Client: A tyrosine on one helix of this target, a helix-turn-helix transcriptional regulator from Natrialbaceae, sits against the heavy-chain loops of my antibody Fv.

Target: MTVAETERSTSWSDLSSFQRDVLEAIAHLESSSEESYGLAIQNRLEEHYSDVNPPRLYQNLDALIADGLLERSELDGRTNSYTLTSDARELLEESVHRRAEACGLEVTSTDGGDQ

Starting Fv: VH: EVQLLESGGGLEQPGGSLRLSCVVSGFSYNNLFNNWVRQAPGKGLEWVAIIIGDFGLKYHADSVKGRFTISRDDSKNTLFLQMNNLRAEDTAVYYCTTLVFDPELGEKTFWGQGTLVTVSS VL: DIVMTQSPLSLPVSPGEPASISCRSTQSLYDIDENLLDWYLQKPGQSPQLLIYLADKRASGVPDRFSGSGSGTYFTLKISRVEAEDFGVYYCVQQKTYPVTFGQGTKLEIK

Folding the sequences together gives this model.
Amino acid sequence: MTVAETERSTSWSDLSSFQRDVLEAIAHLESSSEESYGLAIQNRLEEHYSDVNPPRLYQNLDALIADGLLERSELDGRTNSYTLTSDARELLEESVHRRAEACGLEVTSTDGGDQ
Amino acid sequence: EVQLLESGGGLEQPGGSLRLSCVVSGFSYNNLFNNWVRQAPGKGLEWVAIIIGDFGLKYHADSVKGRFTISRDDSKNTLFLQMNNLRAEDTAVYYCTTLVFDPELGEKTFWGQGTLVTVSS
Amino acid sequence: DIVMTQSPLSLPVSPGEPASISCRSTQSLYDIDENLLDWYLQKPGQSPQLLIYLADKRASGVPDRFSGSGSGTYFTLKISRVEAEDFGVYYCVQQKTYPVTFGQGTKLEIK
């Protein structure tokens, strides 16, 4: 069942491993104050993948937008920028906390400092 | 409605040049994956080239590298194939085609009706 | 280059009969979490049209009598009951690496 109040229905387990890696790559670019356009995302992903198929990357960027996890804006007439929504940031942060808990690690934020 | 219309085909001699155009209309998605595919008379399909709108990345088939160049004029929604140093084996119907991903309907492709290029000595 | 080999190259069938076409690649088409293989139909005098993408997903508007299956290097397109509008040439195509490469085509024709 879906209602307007629950439009973020996507959970971490609904994402493919590639989609999770795409979100992480965009998070890296944002934390480095770099523009998150398609080629930049591809280059980040190629640190882990031998080749990133461009149609597959852009198809997944569109799917993540449809899921409410990314927003697309125009940098110039040809190049789009992709940014994480607050829902995507929540999913990523929840995953970090789950993994830290499972490994007996403690998470500290470089941004907020309280924990 | 999305429409792709090729033009610029015709008869040419070996060593000659032609420029194919493909006008794209009715497109409401990111049109990032623009291809040329050819089909020699009585033969199968052969991919020729792609231009990816983001920074204009281009890939060409080995059979046409150095002779053909794909390009795009975004202000006119027009895809081009510049064909230089033509050979008899380049004789084919040339299709422009584009790939999009619709989040609800999935992968979609659009094809023009093709333009005939004939290279004969 | 990844070479795509289709079998059979010609497939005579009567309307109402099932049909099966195979496609083999010289390298695995599996990439991350999907197989990057598509199936197209080209009817006489027409441009190709997409039937199946990512090995097993039907394109919008394609009847459910068409199904794709397979993984890695071996893929199959099946038509459960051939209809008059299904006759033409079927191509598999790999989208994993450039150059994009097509199979030779399988002509589905009236028996």
């Amino acid at each position: 069942m879906t209602v307007a109040e629950t439009e973020r229905s996507t959970s971490w387990s609904d994402l493919s491993s590639f989609q999770r890696d795409v979100l992480e790559a965009i998070a890296h670019l944002e934390s480095s104050s770099e523009e998150s356009y398609g080629l930049a995302i591809q280059n980040r992903l190629e640190e882990h993948y031998s080749d990133v198929n461009p149609p597959r990357l852009y198809q997944n960027l569109d799917a993540l937008i449809a899921d409410g996890l990314l927003e697309r804006s125009e940098l110039d007439g040809r190049t789009n920028s992709y940014t994480l929504t607050s829902d995507a940031r929540e999913l990523l942060e929840e995953s970090v906390h789950r993994r830290a808990e499972a490994c007996g690690l403690e998470v500290t934020s470089t941004d907020g400092g309280d924990q | 409605e999305v429409q792709l219309l090729e033009s610029g085909g015709g008869l040419e001699q070996p060593g000659g040049s032609l420029r194919l155009s493909c006008v794209v209309s009715g497109f409401s998605y990111n049109n990032l994956f623009n291809n040329w595919v050819r089909q020699a008379p009585g033969k199968g399909l052969e991919w020729v080239a792609i231009i990816i709108g983001d920074f204009g990345l281009k890939y060409h088939a080995d059979s046409v590298k150095g002779r053909f160049t794909i390009s795009r004029d975004d202000s006119k929604n027009t895809l081009f194939l510049q064909m230089n140093n033509l050979r008899a084996e380049d004789t084919a119907v040339y299709y422009c085609t584009t790939l999009v991903f619709d989040p609800e309907l999935g992968e979609k492709t659009f094809w023009g009706q093709g333009t005939l290029v004939t290279v004969s000595s | 280059d990844i070479v795509m080999t289709q079998s059979p190259l010609s497939l005579p069938v009567s309307p109402g009969e099932p049909a099966s076409i195979s496609c083999r690649s010289t390298q695995s088409l599996y990439d991350i979490d999907e197989n990057l293989l598509d199936w197209y139909l080209q009817k006489p005098g027409q441009s190709p049209q997409l039937l199946i993408y990512l090995a097993d997903k039907r394109a919008s508007g394609v009847p459910d009598r068409f199904s794709g299956s397979g993984s890695g290097t071996y893929f199959t397109l099946k038509i459960s009951r051939v209809e008059a509008e299904d006759f033409g040439v079927y191509y598999c195509v790999q989208q994993k690496t450039y150059p994009v490469t097509f199979g030779q085509g399988t002509k589905l024709e009236i028996k």

Consultant: That is target Y58, numbering sequentially along each chain rather than by an antibody scheme. Every structure and outcome here is a computed prediction, not a measurement.

Client: What about heavy-chain G53→I with light-chain L36→V? The CDR-H2 glycine grazes target R78, and the CDR-L1 leucine meets target N53 and R56.

Consultant: Predicted affinity is essentially unchanged, so the start remains the running best. The isoleucine rests against target R78, while the shorter valine keeps R56 but loses N53. A gain may offset a loss, or neither may matter much.

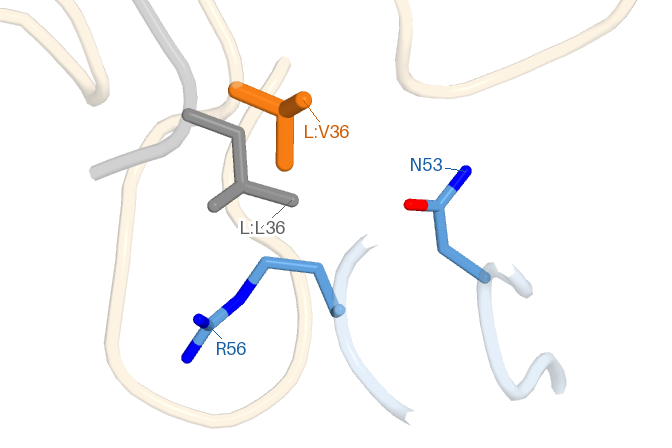
Light-chain L36→V beside target N53 and R56, with the old side chain gray, the new one orange and target residues blue. Only one of the repeated predictions is pictured each time, with dashes for its possible hydrogen bonds; the description keeps to bonds found in a majority of the models.

Client: And heavy-chain E107→D, in CDR-H3? The glutamate has no consistent partner on the target.

Consultant: This swap is expected to help, and the mutant becomes the running best. The aspartate only brushes target Q59, but heavy-chain F101 gains contact with target Y58. Perhaps the shorter acid lets the loop settle closer.

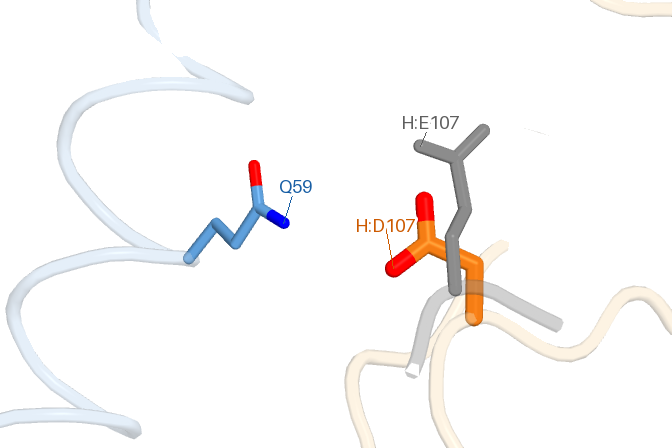
Heavy-chain E107→D near target Q59.

Client: Suppose we combine heavy-chain F55→E and F101→Y. The first ring, in CDR-H2, lies against target Y37 and L39; the second, in CDR-H3, against target P55, Y58 and Q59.

Consultant: Predicted affinity decreases sharply, and the mutant cannot be placed reliably on the target. Adding polarity at two largely nonpolar contacts may be responsible, but this pair cannot separate the swaps.

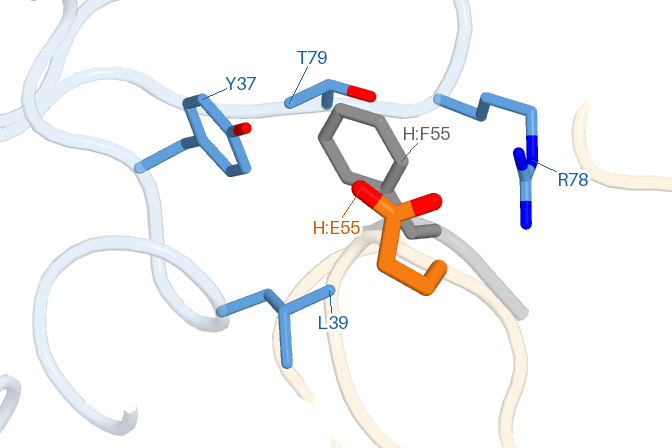
Heavy-chain F55→E with target Y37, L39, R78 and T79.

Client: How about heavy-chain L57→Q with light-chain D31→L? The CDR-H2 leucine makes no lasting contact, and the CDR-L1 aspartate skims target N53 and R56.

Consultant: Predicted affinity increases greatly, and both swaps join the running best. Light-chain L31 lies against target D51 and N53, while heavy-chain Q57 stays out of contact. Target R56 trades its salt bridge with light-chain D33 for one with heavy-chain D107, and gains contact with light-chain L54. Removing an acid near target D51 plausibly relieves repulsion, though neither swap is tested alone.

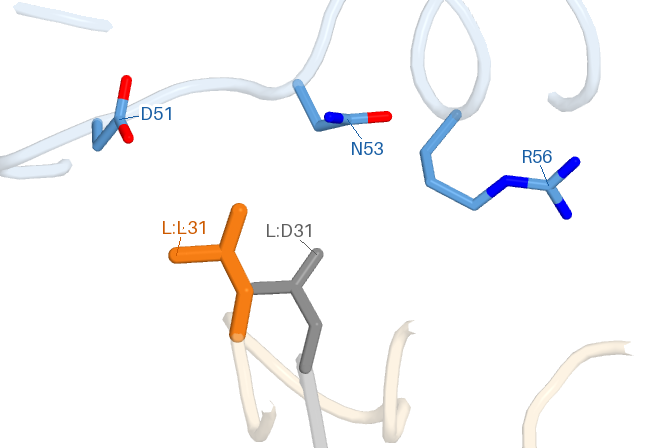
Light-chain D31→L beside target D51, N53 and R56.

Client: What does heavy-chain F101→L do, replacing the ring on target P55, Y58 and Q59?

Consultant: It is expected to hurt. Leucine keeps target P55 and Q59 and reaches R56, but loses Y58, while heavy-chain P103 moves from target A66 to D62 and A63. An aromatic ring probably fits better against the target tyrosine.

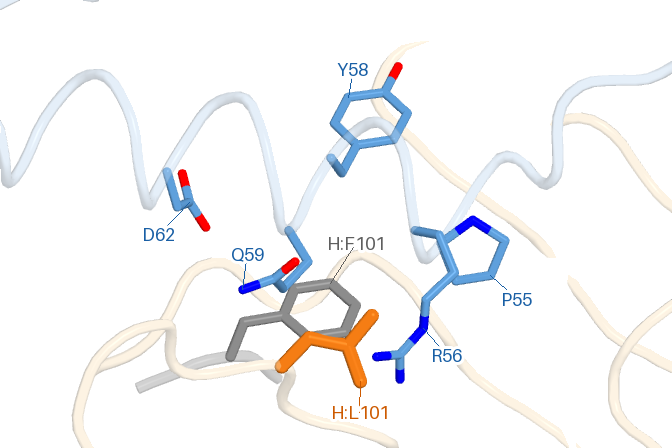
Heavy-chain F101→L among target P55, R56, Y58, Q59 and D62.

Client: And heavy-chain F55→G, removing the side chain that covers target Y37 and L39?

Consultant: Predicted affinity decreases steeply. Glycine leaves both, only brushing target R78, and the Fv shifts. That hydrophobic patch apparently needs covering.

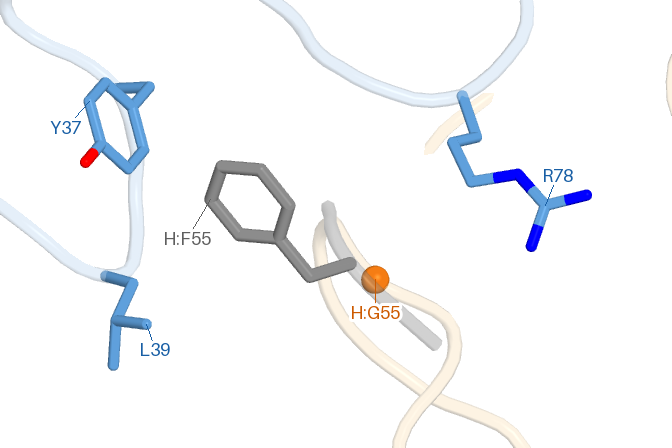
Heavy-chain F55→G with target Y37, L39 and R78.

Client: Heavy-chain D54, in CDR-H2, hydrogen-bonds to target Y58 and the backbone of target G38, and leans on target T79. What about D54→N?

Consultant: That is expected to hurt badly. Asparagine loses those hydrogen bonds and keeps only glancing contacts. Its shape is similar, so the site probably wants the charged carboxylate, whose oxygens both accept hydrogen bonds.

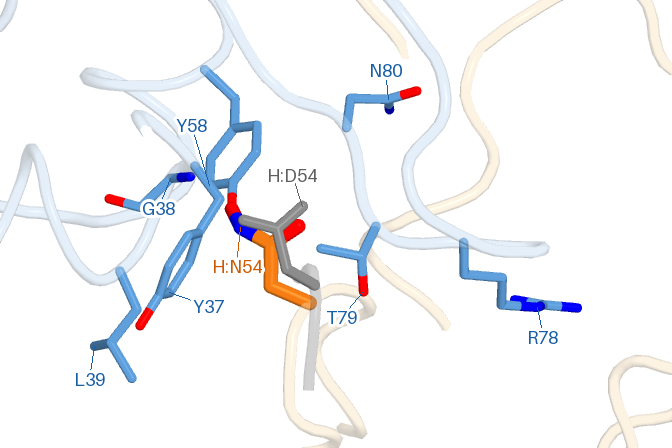
Heavy-chain D54→N amid target residues including G38, Y58 and T79.

Client: And heavy-chain D54→L, at that same position between target G38 and Y58?

Consultant: Predicted affinity decreases greatly, with no dependable binding arrangement. A leucine side chain cannot hydrogen-bond, which fits the same explanation.

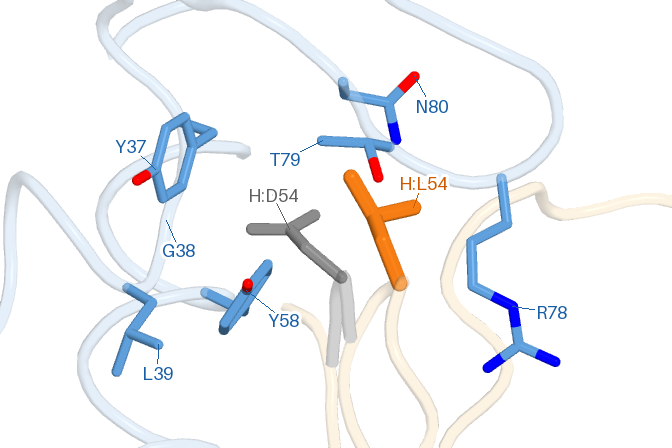
Heavy-chain D54→L laid onto the earlier design's pose, near target G38, Y58 and T79.

Client: Consider heavy-chain F33→Y with F101→Y. The CDR-H1 ring covers target P54, P55 and Y58, while the CDR-H3 ring meets target P55, Y58 and Q59.

Consultant: Together they are expected to hurt severely. The Fv moves, heavy-chain Y33 has no stable contact, and heavy-chain Y101 holds only target Q59. The salt bridge to target R56 also goes. Hydroxyls may be hard to bury against the prolines, though either swap could be responsible.

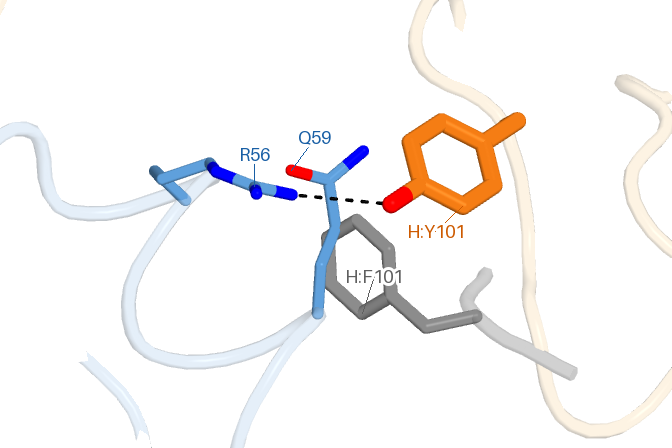
Heavy-chain F101→Y near target R56 and Q59, with the old binder laid onto the new pose.

Client: What of heavy-chain F55→E with light-chain I32→Y? The phenylalanine meets target Y37 and L39, and the CDR-L1 isoleucine meets target F18 and Y49.

Consultant: Predicted affinity decreases. The tyrosine keeps both partners and adds contacts, including hydrogen bonds to the backbone of target D51 and N53. However, the glutamate retains only target L39, the Fv shifts, and heavy-chain F33 leaves target P54, P55 and Y58. Those losses seem to outweigh the new bonds.

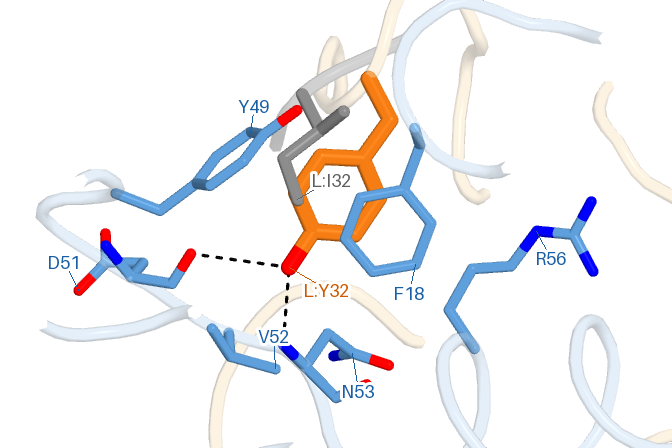
Light-chain I32→Y with target F18, Y49, D51, N53 and R56.

Client: And heavy-chain F101→Y with light-chain I32→Q, changing the partners of target P55, Y58 and Q59, and of target F18 and Y49?

Consultant: This mutant is expected to hurt a great deal. Glutamine still reaches target F18 and Y49, but the tyrosine makes only a backbone hydrogen bond to target Q59, and the salt bridge to target R56 disappears. That suggests trouble in CDR-H3 without clearing the glutamine.

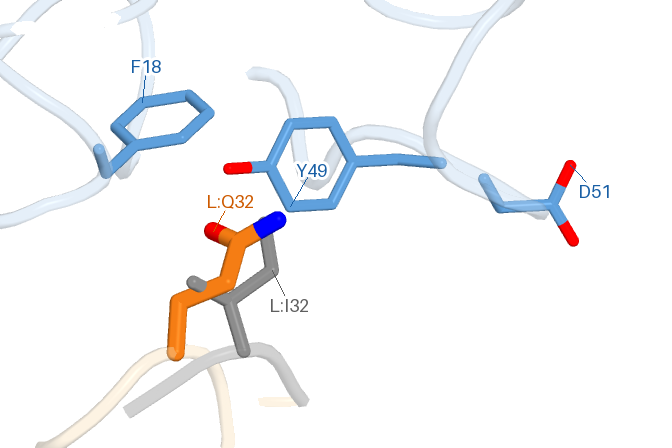
Light-chain I32→Q beside target F18, Y49 and D51.

Client: Heavy-chain N30, in CDR-H1, lightly touches target D62, R72 and N80. What happens with N30→W?

Consultant: Predicted affinity decreases sharply. Tryptophan finds no steady partner, heavy-chain F33 loses target P54, and heavy-chain F101 loses target P55 and Y58. Replacing a small polar residue here may unsettle the neighbouring aromatic contacts.

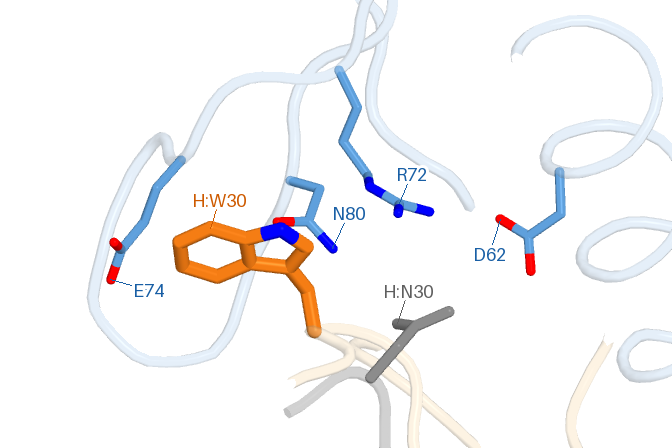
Heavy-chain N30→W near target D62, R72, E74 and N80.

Client: How does heavy-chain G53→L fare? In the running best, that glycine grazes target Y58 and R78.

Consultant: It is expected to hurt greatly. Leucine gains no lasting contact, the Fv shifts, and heavy-chain D102 comes near target D62, another acid. Bulk alone cannot explain this, since isoleucine is tolerated here in an earlier mutant. Side-chain shape or the other sequence differences may matter.

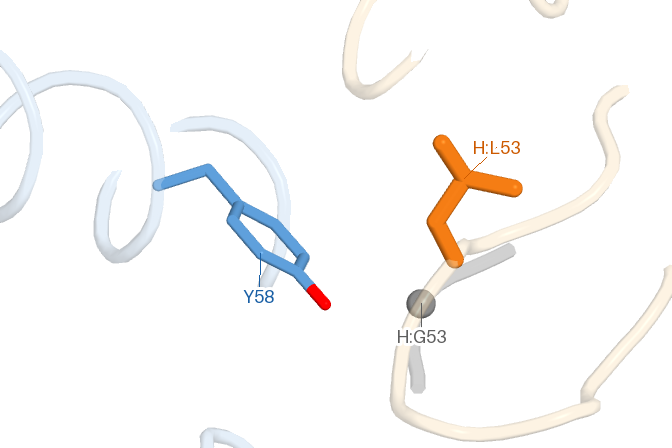
Heavy-chain G53→L beside target Y58.

Client: What about heavy-chain F101→Y alone, at the contact with target P55, Y58 and Q59?

Consultant: Predicted affinity decreases steeply. The tyrosine keeps only target Q59, and as the Fv moves, heavy-chain F33 loses target P54, P55 and Y58. The added hydroxyl apparently does not fit. It could suffice to explain the paired mutants containing it, leaving their other swaps unjudged.

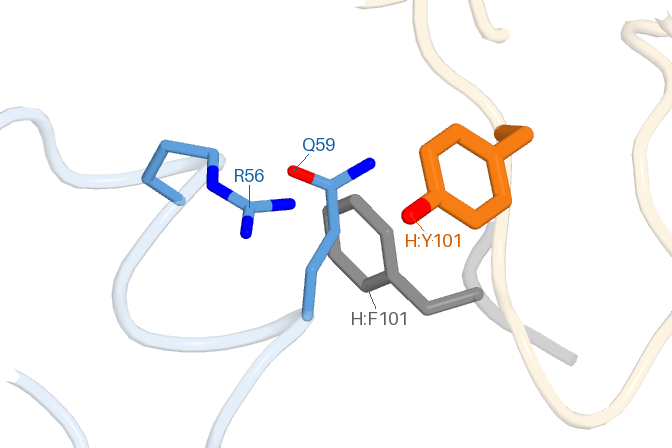
Heavy-chain F101→Y with target R56 and Q59, the old binder overlaid on the new pose.

Client: And heavy-chain N30→T, where asparagine skims target D62, R72 and N80?

Consultant: The swap is expected to hurt. Threonine has no consistent contact, the Fv shifts, and heavy-chain F33 and F101 lose the same partners as with tryptophan. Since a small polar replacement also costs something, asparagine itself may support the loop's shape.

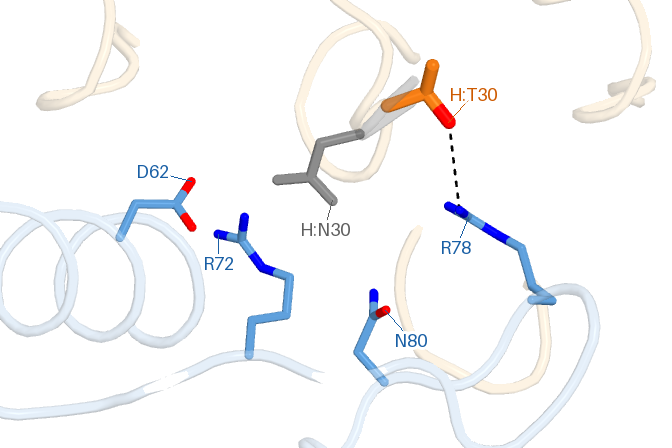
Heavy-chain N30→T near target D62, R72, R78 and N80.

Client: Light-chain L54, in CDR-L2, rests against target R56. What about L54→F?

Consultant: Predicted affinity decreases by a wide margin. The ring touches target R56 and Q59, but heavy-chain D107 loses its salt bridge to that arginine, and light-chain L31 loses target N53. The larger side chain probably disturbs the fit around the arginine.

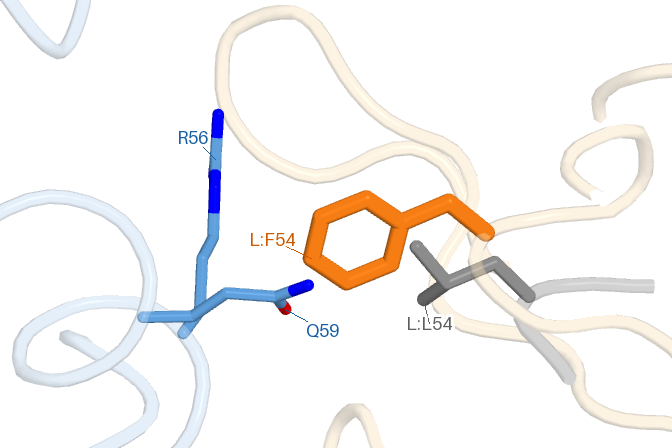
Light-chain L54→F beside target R56 and Q59.

Client: Which design comes out best overall?

Consultant: The one carrying heavy-chain L57→Q and E107→D with light-chain D31→L. Its predicted affinity is far above the start's, with moderate confidence in the modelled interface.

Final Fv: VH: EVQLLESGGGLEQPGGSLRLSCVVSGFSYNNLFNNWVRQAPGKGLEWVAIIIGDFGQKYHADSVKGRFTISRDDSKNTLFLQMNNLRAEDTAVYYCTTLVFDPELGDKTFWGQGTLVTVSS VL: DIVMTQSPLSLPVSPGEPASISCRSTQSLYLIDENLLDWYLQKPGQSPQLLIYLADKRASGVPDRFSGSGSGTYFTLKISRVEAEDFGVYYCVQQKTYPVTFGQGTKLEIK

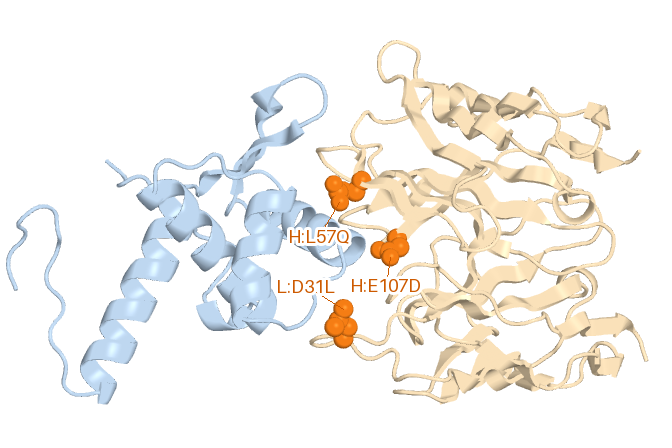
The whole final complex, with the target pale blue, the binder pale orange and side chains that differ from the start as orange spheres.

Client: So what does this target want from a binder?

Consultant: The predictions favor phenylalanines at heavy-chain 33 and 101 around target P55 and Y58, with direct evidence for 101. They also favor aspartate at heavy-chain 54, hydrogen-bonding to target G38 and Y58, and a hydrophobic ring at heavy-chain 55 over target Y37 and L39.

Around target R56, they prefer aspartate at heavy-chain 107 and leucine over phenylalanine at light-chain 54. Leucine at light-chain 31 looks preferable to an acid near target D51, though it comes paired with heavy-chain Q57.

They favor keeping heavy-chain N30 and G53, despite their faint contacts. Elsewhere on that chain, they argue against adding a hydroxyl or losing the ring at 101, neutralizing 54, or stripping the side chain from 55.